# Shaping a minibinder against a tail fiber assembly protein

The target is a tail fiber assembly protein from Gemmiger formicilis, or possibly one domain of it. The binding site lies mostly on its beta strands and mixes acidic side chains, hydrophobic patches and exposed backbone.

Target sequence: MLKCECNEKHARLECEPLPNGLTLVRVYEDEQEVTREAVSNMDTPWHGYSYTTYETVTQVPDGRVDVDAWAALVKQADHDAAAAAVRAERDKLIAATDWTVLGDAKTVKADWKAYRQALRDVPEQASFPYAVEWPTPPVEE

Starting minibinder, 66 residues: QFEIREKSKNYVSVYDADTGKELGSMKVNKKKPPIFRSEGFTAKFRKDLLEIYDDNNILKAEKFIR

Predicted complex (target, then binder):
């Protein structure tokens, strides 16, 4: 899920065939007109549209397309891909701290234990899988 | 820094080069050059040239799009 503004109006569904025989499907939602001031001497004020966008790559069946059903499927696929990416990053960050829980003579500090727990709890955030807040690792001593 | 990647014939993506996070994805229209804004950048198309500006309107990346 990405938010954008552009000077062109978009249809709710856009499809683009890919070289591999699949189709890039994009959903544009929450259309609102926007006006922006120029931010440089070379720019003019512009008028456009803001959207929330979702996308996936999939096969599109032949024949009639139910726009509402397809929008729901694309949004779910976008969500699931984002969730998988967040879980993969979380697992990577946890693994980077595995040295803190090994049975060696080193003392496991409560702040590293809390950090690892905060990482495990990332999928419980209300914004998950979008706009995730990543915990900050403790400072090594 | 920004990294521009072609996603398809008519779509490009802008990534945060340090994190690899996708910041925005936009449809290219070479005949009617669009202006796109997303998190942390503004994109302007000039025919085959895509220009990426930061929030201070400083050019940070550019790429010719076929």
């Amino acid at each position: 899920m990405l938010k954008c503004e552009c000077n062109e109006k978009h249809a709710r569904l856009e499809c683009e065939p890919l070289p591999n025989g699949l189709t890039l499907v994009r959903v544009y939602e929450d259309e609102q007109e926007v006006t922006r001031e120029a931010v440089s001497n070379m720019d003019t004020p512009w008028h456009g549209y803001s959207y929330t966008t979702y996308e996936t790559v999939t096969q599109v069946p032949d024949g009639r397309v139910d726009v509402d059903a397809w929008a729901a499927l694309v949004k779910q696929a976008d969500h699931d891909a984002a969730a998988a990416a967040v879980r993969a990053e979380r697992d990577k960050l946890i693994a980077a701290t595995d040295w803190t829980v090994l049975g060696d003579a080193k003392t496991v500090k409560a702040d590293w234990k809390a950090y690892r727990q905060a990482l495990r709890d990332v999928p419980e955030q209300a914004s998950f899988p979008y706009a995730v807040e990543w915990p900050t690792p403790p400072v090594e001593e | 820094q920004f990294e521009i990647r072609e996603k398809s014939k008519n779509y490009v993506s802008v990534y945060d080069a340090d994190t690899g996070k996708e910041l925005g994805s936009m449809k290219v229209n070479k005949k009617k050059p669009p202006i796109f804004r997303s998190e942390g950048f503004t994109a302007k198309f000039r025919k085959d040239l895509l220009e990426i500006y930061d929030d201070n309107n400083i050019l940070k990346a550019e790429k010719f799009i076929r």

At the start, binder strand 4 pairs with the target backbone at E5 and N7. Binder strands 1 to 3 meet a second patch around target E14, E16, L24 and R26.

All structures and shifts in binding here come from computation, not experiment. Each mutant is built on the running best, initially the starting design, and compared with it. Residues belong to the binder unless labelled as the target's.

## N10Y + E22S + K27E

With N10Y + E22S + K27E, computed binding goes down sharply. Loop residue N10 originally hydrogen-bonds to target E16, E22 rests against target L2, and K27 on strand 3 forms a salt bridge with target E14. The mutant cannot be placed reliably. Putting a negative charge beside target E14 is a plausible cause, but the changes are not separated.

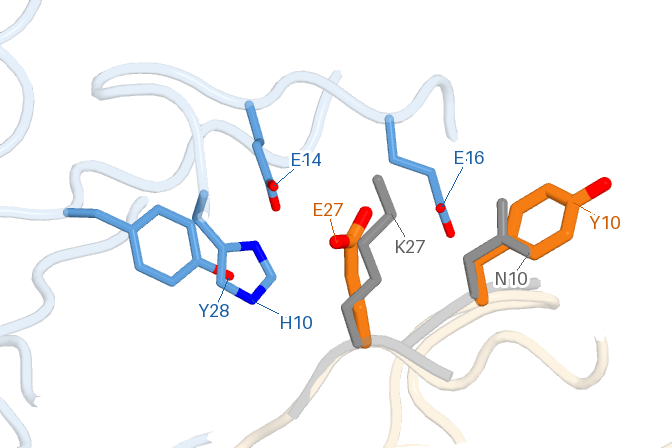
K27E and N10Y laid onto the earlier pose, with old side chains gray, new ones orange, and target H10, E14, E16 and Y28 blue. Dashes in these pictures mark polar contacts in a single prediction; the text counts only contacts that most of the models share.

## Y11R + L23Y + M26L

Y11R + L23Y + M26L is predicted to be very harmful, leaving no dependable pose. On strand 2, Y11 hydrogen-bonds to target E14 and lies across target E16, L24 and R26, whereas L23 and M26 only graze the surface. Arginine gives up the flat ring and brings positive charge near target R26, which may account for the loss.

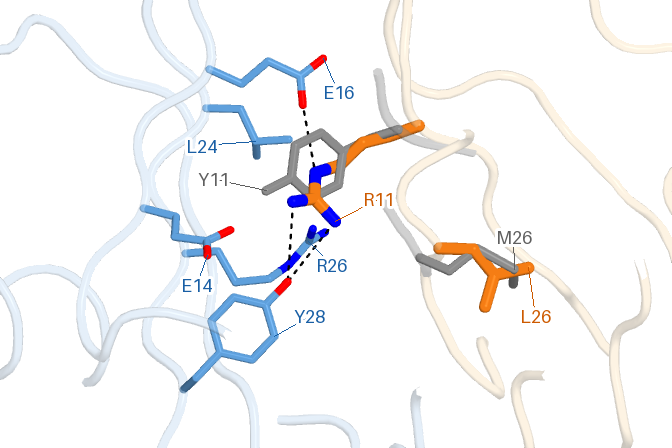
Y11R and M26L beside target E14, E16, L24 and R26.

## S8K + I35Y + R37W

The modelled interface deteriorates badly with S8K + I35Y + R37W. Beforehand, S8 on strand 1 hydrogen-bonds to target E16, while I35 and R37 pair backbone to backbone with target N7 and E5. Those backbone bonds need no particular side chain, but bulky rings might obstruct the pairing. No trustworthy pose emerges to check this.

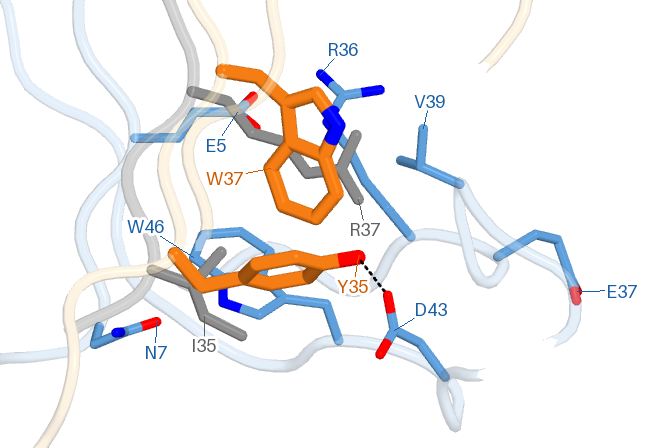
R37W and I35Y near target E5, N7, R36 and W46.

## S8N + K27E + F36W

S8N + K27E + F36W is computed to be strongly unfavorable, and its placement is uncertain. It replaces the serine bonded to target E16, enlarges a strand 4 ring that skims target E5 and C6, and reverses the charge facing target E14. Repulsion is again a reasonable suspect, though K27E again has company.

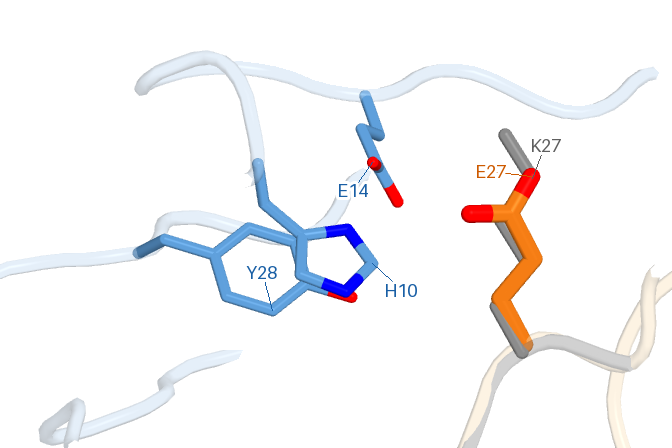
K27E laid onto the earlier pose, with target H10, E14 and Y28.

## S25Y

S25Y alone sends computed binding far down. This strand 3 serine hydrogen-bonds to target R26 through both backbone and side chain. With tyrosine, no convincing complex forms, suggesting that a large ring does not fit where the binder backbone comes so close to the target.

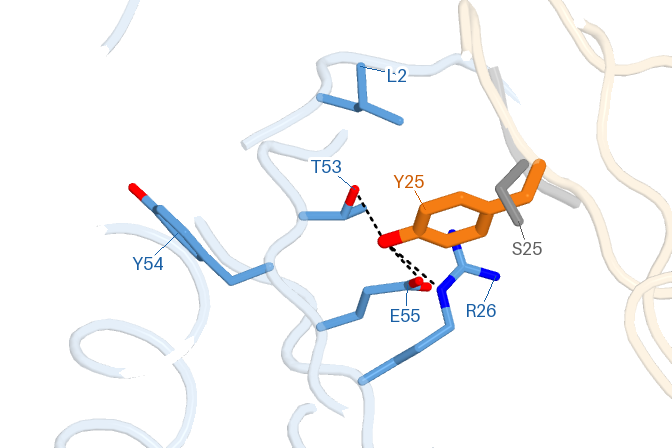
S25Y among target L2, R26, Y54 and E55.

## S38A

S38A is predicted to be harmful, though less drastically. The serine hydroxyl on strand 4 hydrogen-bonds to the backbone of target K3, whereas alanine lacks that group and only brushes the residue. K27 also loses contact with target H10. The hydroxyl probably helps fasten the end of the paired strands.

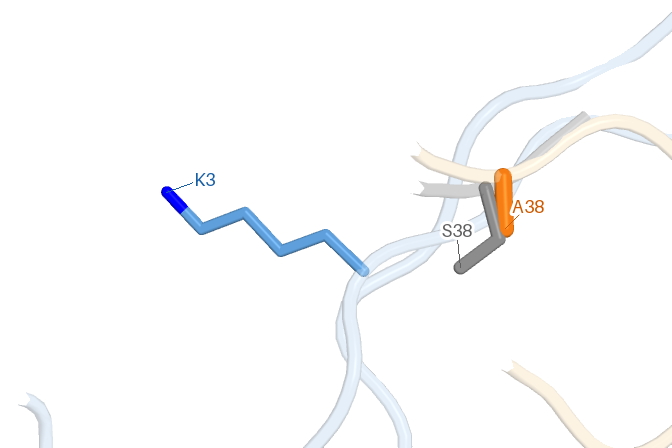
S38A next to target K3.

## F36A

Computed binding drops steeply with F36A, and no reliable pose remains. The ring's faint contacts with target E5 and C6 do not explain so large an effect. It may support strand 4 or fill space in a way that a methyl group cannot. The starting design is still the running best.

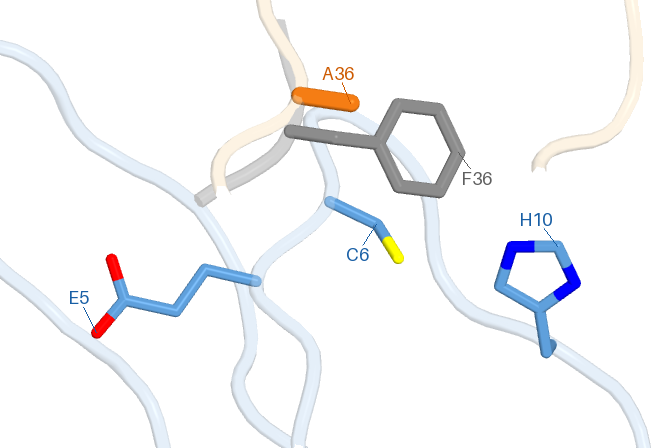
F36A beside target E5, C6 and H10.

## P33I + P34I + Y53F

With P33I + P34I + Y53F, the modelled interface improves. The two prolines at the entrance to strand 4 hardly reach the target. Now the I33 backbone hydrogen-bonds to target N7, and I34 leans on target E8. On strand 6, F53 meets target V39 and S40, where tyrosine had no lasting contact.

Elsewhere, K32 gains a salt bridge with target E8 and T42 reaches target V39, while K9 and N10 lose backbone bonds to target E16 and E22 leaves target L2. Proline restricts the backbone and has no amide hydrogen, so removing it may let this segment settle against the target. All three changes are carried into the new running best.

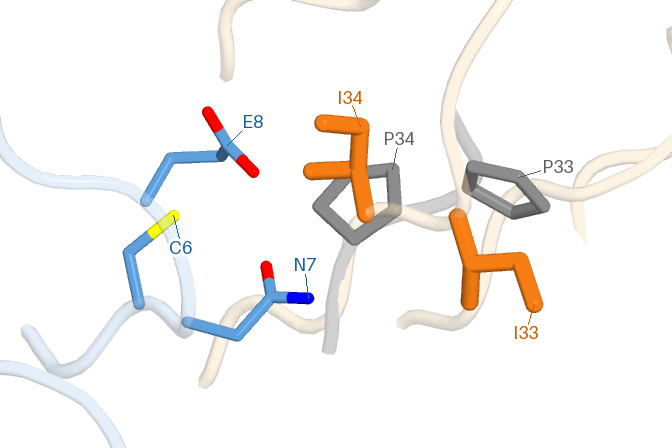
P34I and P33I alongside target C6, N7 and E8.

## S25G

S25G is predicted to be harmless but brings no gain, so it is not kept. Glycine gives up the serine's hydrogen bonds to target R26, and N10 loses hold of target E16, but Y11 gains a bond to target R26 that may compensate. Together with S25Y, this suggests that small size matters more here than the hydroxyl.

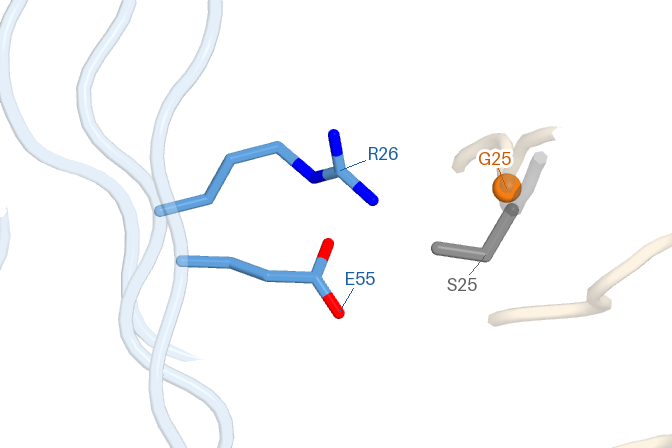
S25G near target R26 and E55.

## I33L

Computed binding goes up with I33L, which becomes the running best. Both residues make the same backbone hydrogen bond to target N7, so the contacts do not explain the gain. Leucine branches farther from the backbone than isoleucine and may sit more comfortably in this loop.

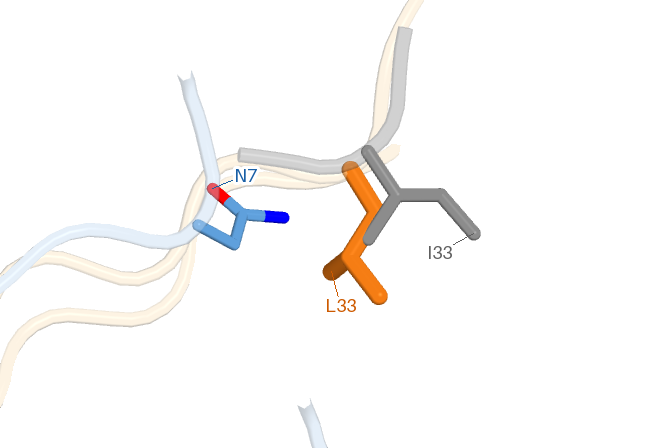
I33L next to target N7.

## F36E

F36E is computed to be highly unfavorable. In the running best, F36 sits against target C4, but with glutamate the binder finds no clear placement. Since alanine also fares badly, the likeliest common cause is loss of the large hydrophobic ring, with charge perhaps an extra burden.

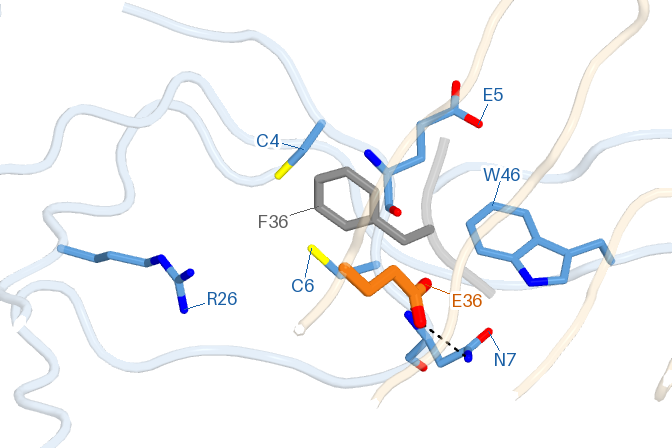
F36E amid target C4, E5, C6 and R26.

## G24A + R37Q + I58L

G24A + R37Q + I58L lowers computed binding greatly and leaves the pose unresolved. In the running best, R37 adds a salt bridge to its backbone pairing with target E5, despite lying near positive target R36. Neutral glutamine cannot keep that bridge. G24 scarcely meets target L2 and loop residue I58 has no stable contact, so R37Q is the natural suspect, though unproven.

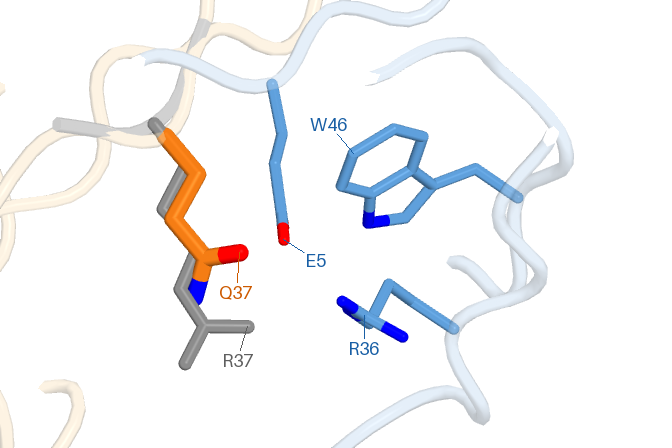
R37Q laid onto the earlier pose, with target E5, R36 and W46.

## L23G + G24L + L33S

Computed binding is essentially unchanged by L23G + G24L + L33S, and the running best stays. Strand 3 positions 23 and 24 lose their marginal contact with target L2, while S33 keeps the backbone bond to target N7. K27 gains bonds to target C15 and E16, and K32 settles against target E8. These gains may offset K7 losing its salt bridge with target E55 and I34 leaving target E8.

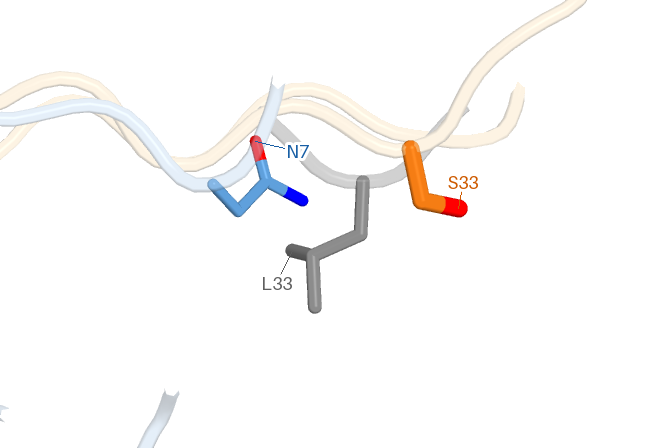
L33S beside target N7.

## I34P

I34P, which restores a starting residue, is predicted to be very harmful. Proline still touches target E8, but L33 loses its backbone bond to target N7 and I35 stops resting against that residue. New contacts from N29 and K32 to target E8 do not make up the difference. This isolates position 34 as important, probably because it shapes the neighboring backbone.

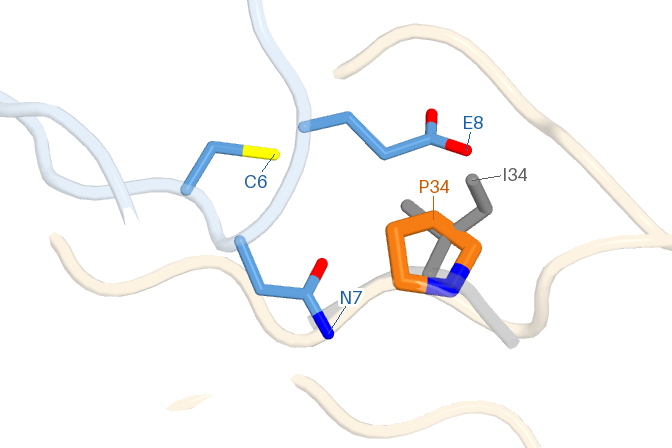
I34P alongside target C6, N7 and E8.

## K7R + N10D + I34A

Under K7R + N10D + I34A, the modelled interface deteriorates severely. On strand 1, arginine trades the lysine's salt bridge with target E55 for glancing contacts. Aspartate at position 10 replaces a hydrogen bond to target E16 with a like charge, and A34 no longer leans on target E8. Any of these could contribute, and similar-looking residues evidently need not make similar contacts.

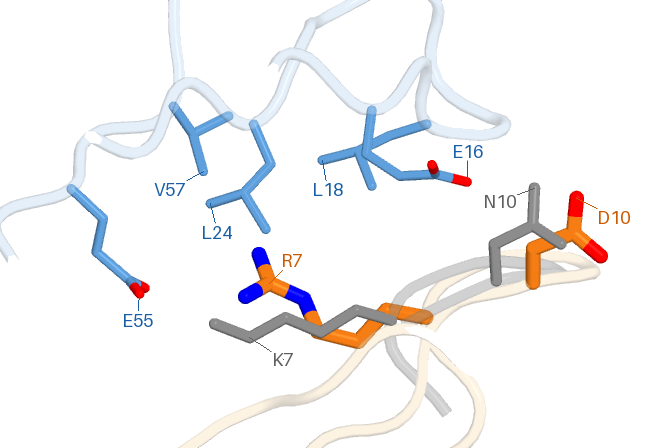
K7R and N10D near target E16, L18, L24 and E55.

## K44Y

K44Y is computed to be roughly neutral. Lysine on strand 5 only skims target D43, whereas tyrosine lies against target V39 and hydrogen-bonds to its backbone. N10 also regains a backbone bond to target E16, and K27 returns to target H10. Extra contacts do not guarantee better predicted binding, and the change is not kept.

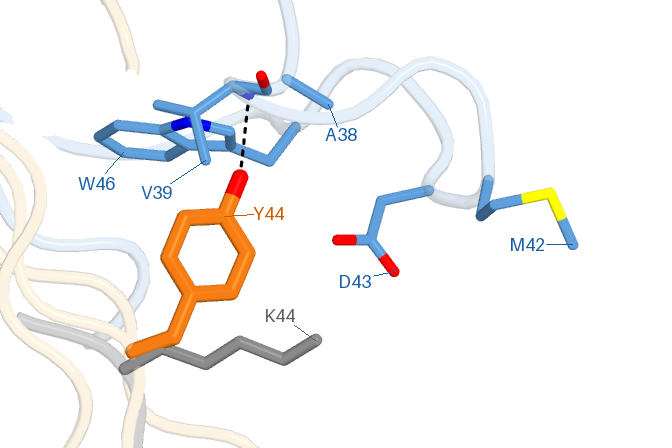
K44Y among target A38, V39, D43 and W46.

## N10S + I35L + R37A

Computed binding falls a long way with N10S + I35L + R37A, and the binder adopts a different pose. S10 loses target E16. L35 pairs with target E5 instead of N7, and A37 with target K3 instead of E5, so the strand has slipped by two residues. The original side chains, I35 against target N7 and W46 and R37 bridging to target E5, may help set the alignment. The mutant is discarded.

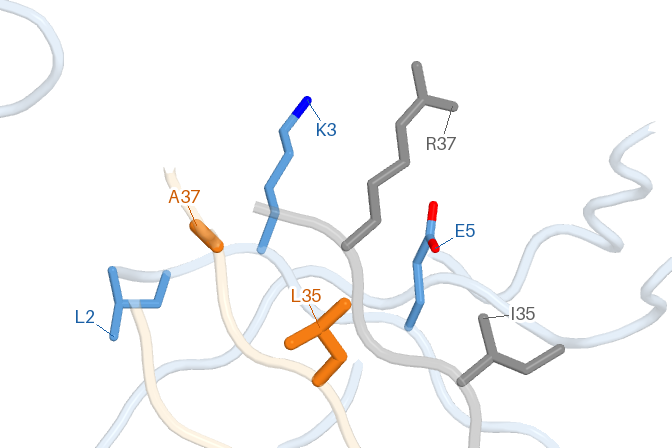
I35L and R37A with the old binder laid onto the new pose, beside target L2, K3 and E5.

## The final design: P33L + P34I + Y53F

The overall best carries P33L + P34I + Y53F, with position 33 reached by way of isoleucine. Its computed binding is far better than the starting design's, and its interface is predicted with confidence. Y53F is never tested alone, and its contacts are not among those of the final interface, so its contribution is uncertain.

Final sequence: QFEIREKSKNYVSVYDADTGKELGSMKVNKKKLIIFRSEGFTAKFRKDLLEIFDDNNILKAEKFIR

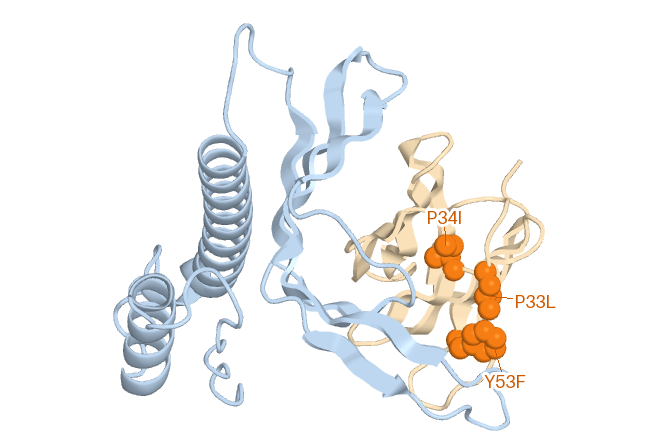
The whole final complex, target pale blue and binder pale orange, with the changed side chains L33, I34 and F53 as orange spheres.

## What this target wants from a binder

The predictions favor a binder strand running along target K3 to N7. They prefer leucine to isoleucine at position 33, although serine is tolerated in one combination, and isoleucine to proline at 34. They also favor a hydrophobic ring at 36 and a serine hydroxyl at 38. Branched I35 and positive R37 appear to hold the alignment, though that evidence comes from combined changes.

On the second patch, the predictions favor a small residue at 25, next to target R26. Less directly, they support hydrogen-bonding S8 and N10 at target E16, aromatic Y11 across target L24 and R26, and lysines at 7 and 27 near target E55 and E14. They argue against proline at 34, bulk at 25, removal of the ring at 36 and, more tentatively, acidic side chains at 10 or 27 facing the target's glutamates.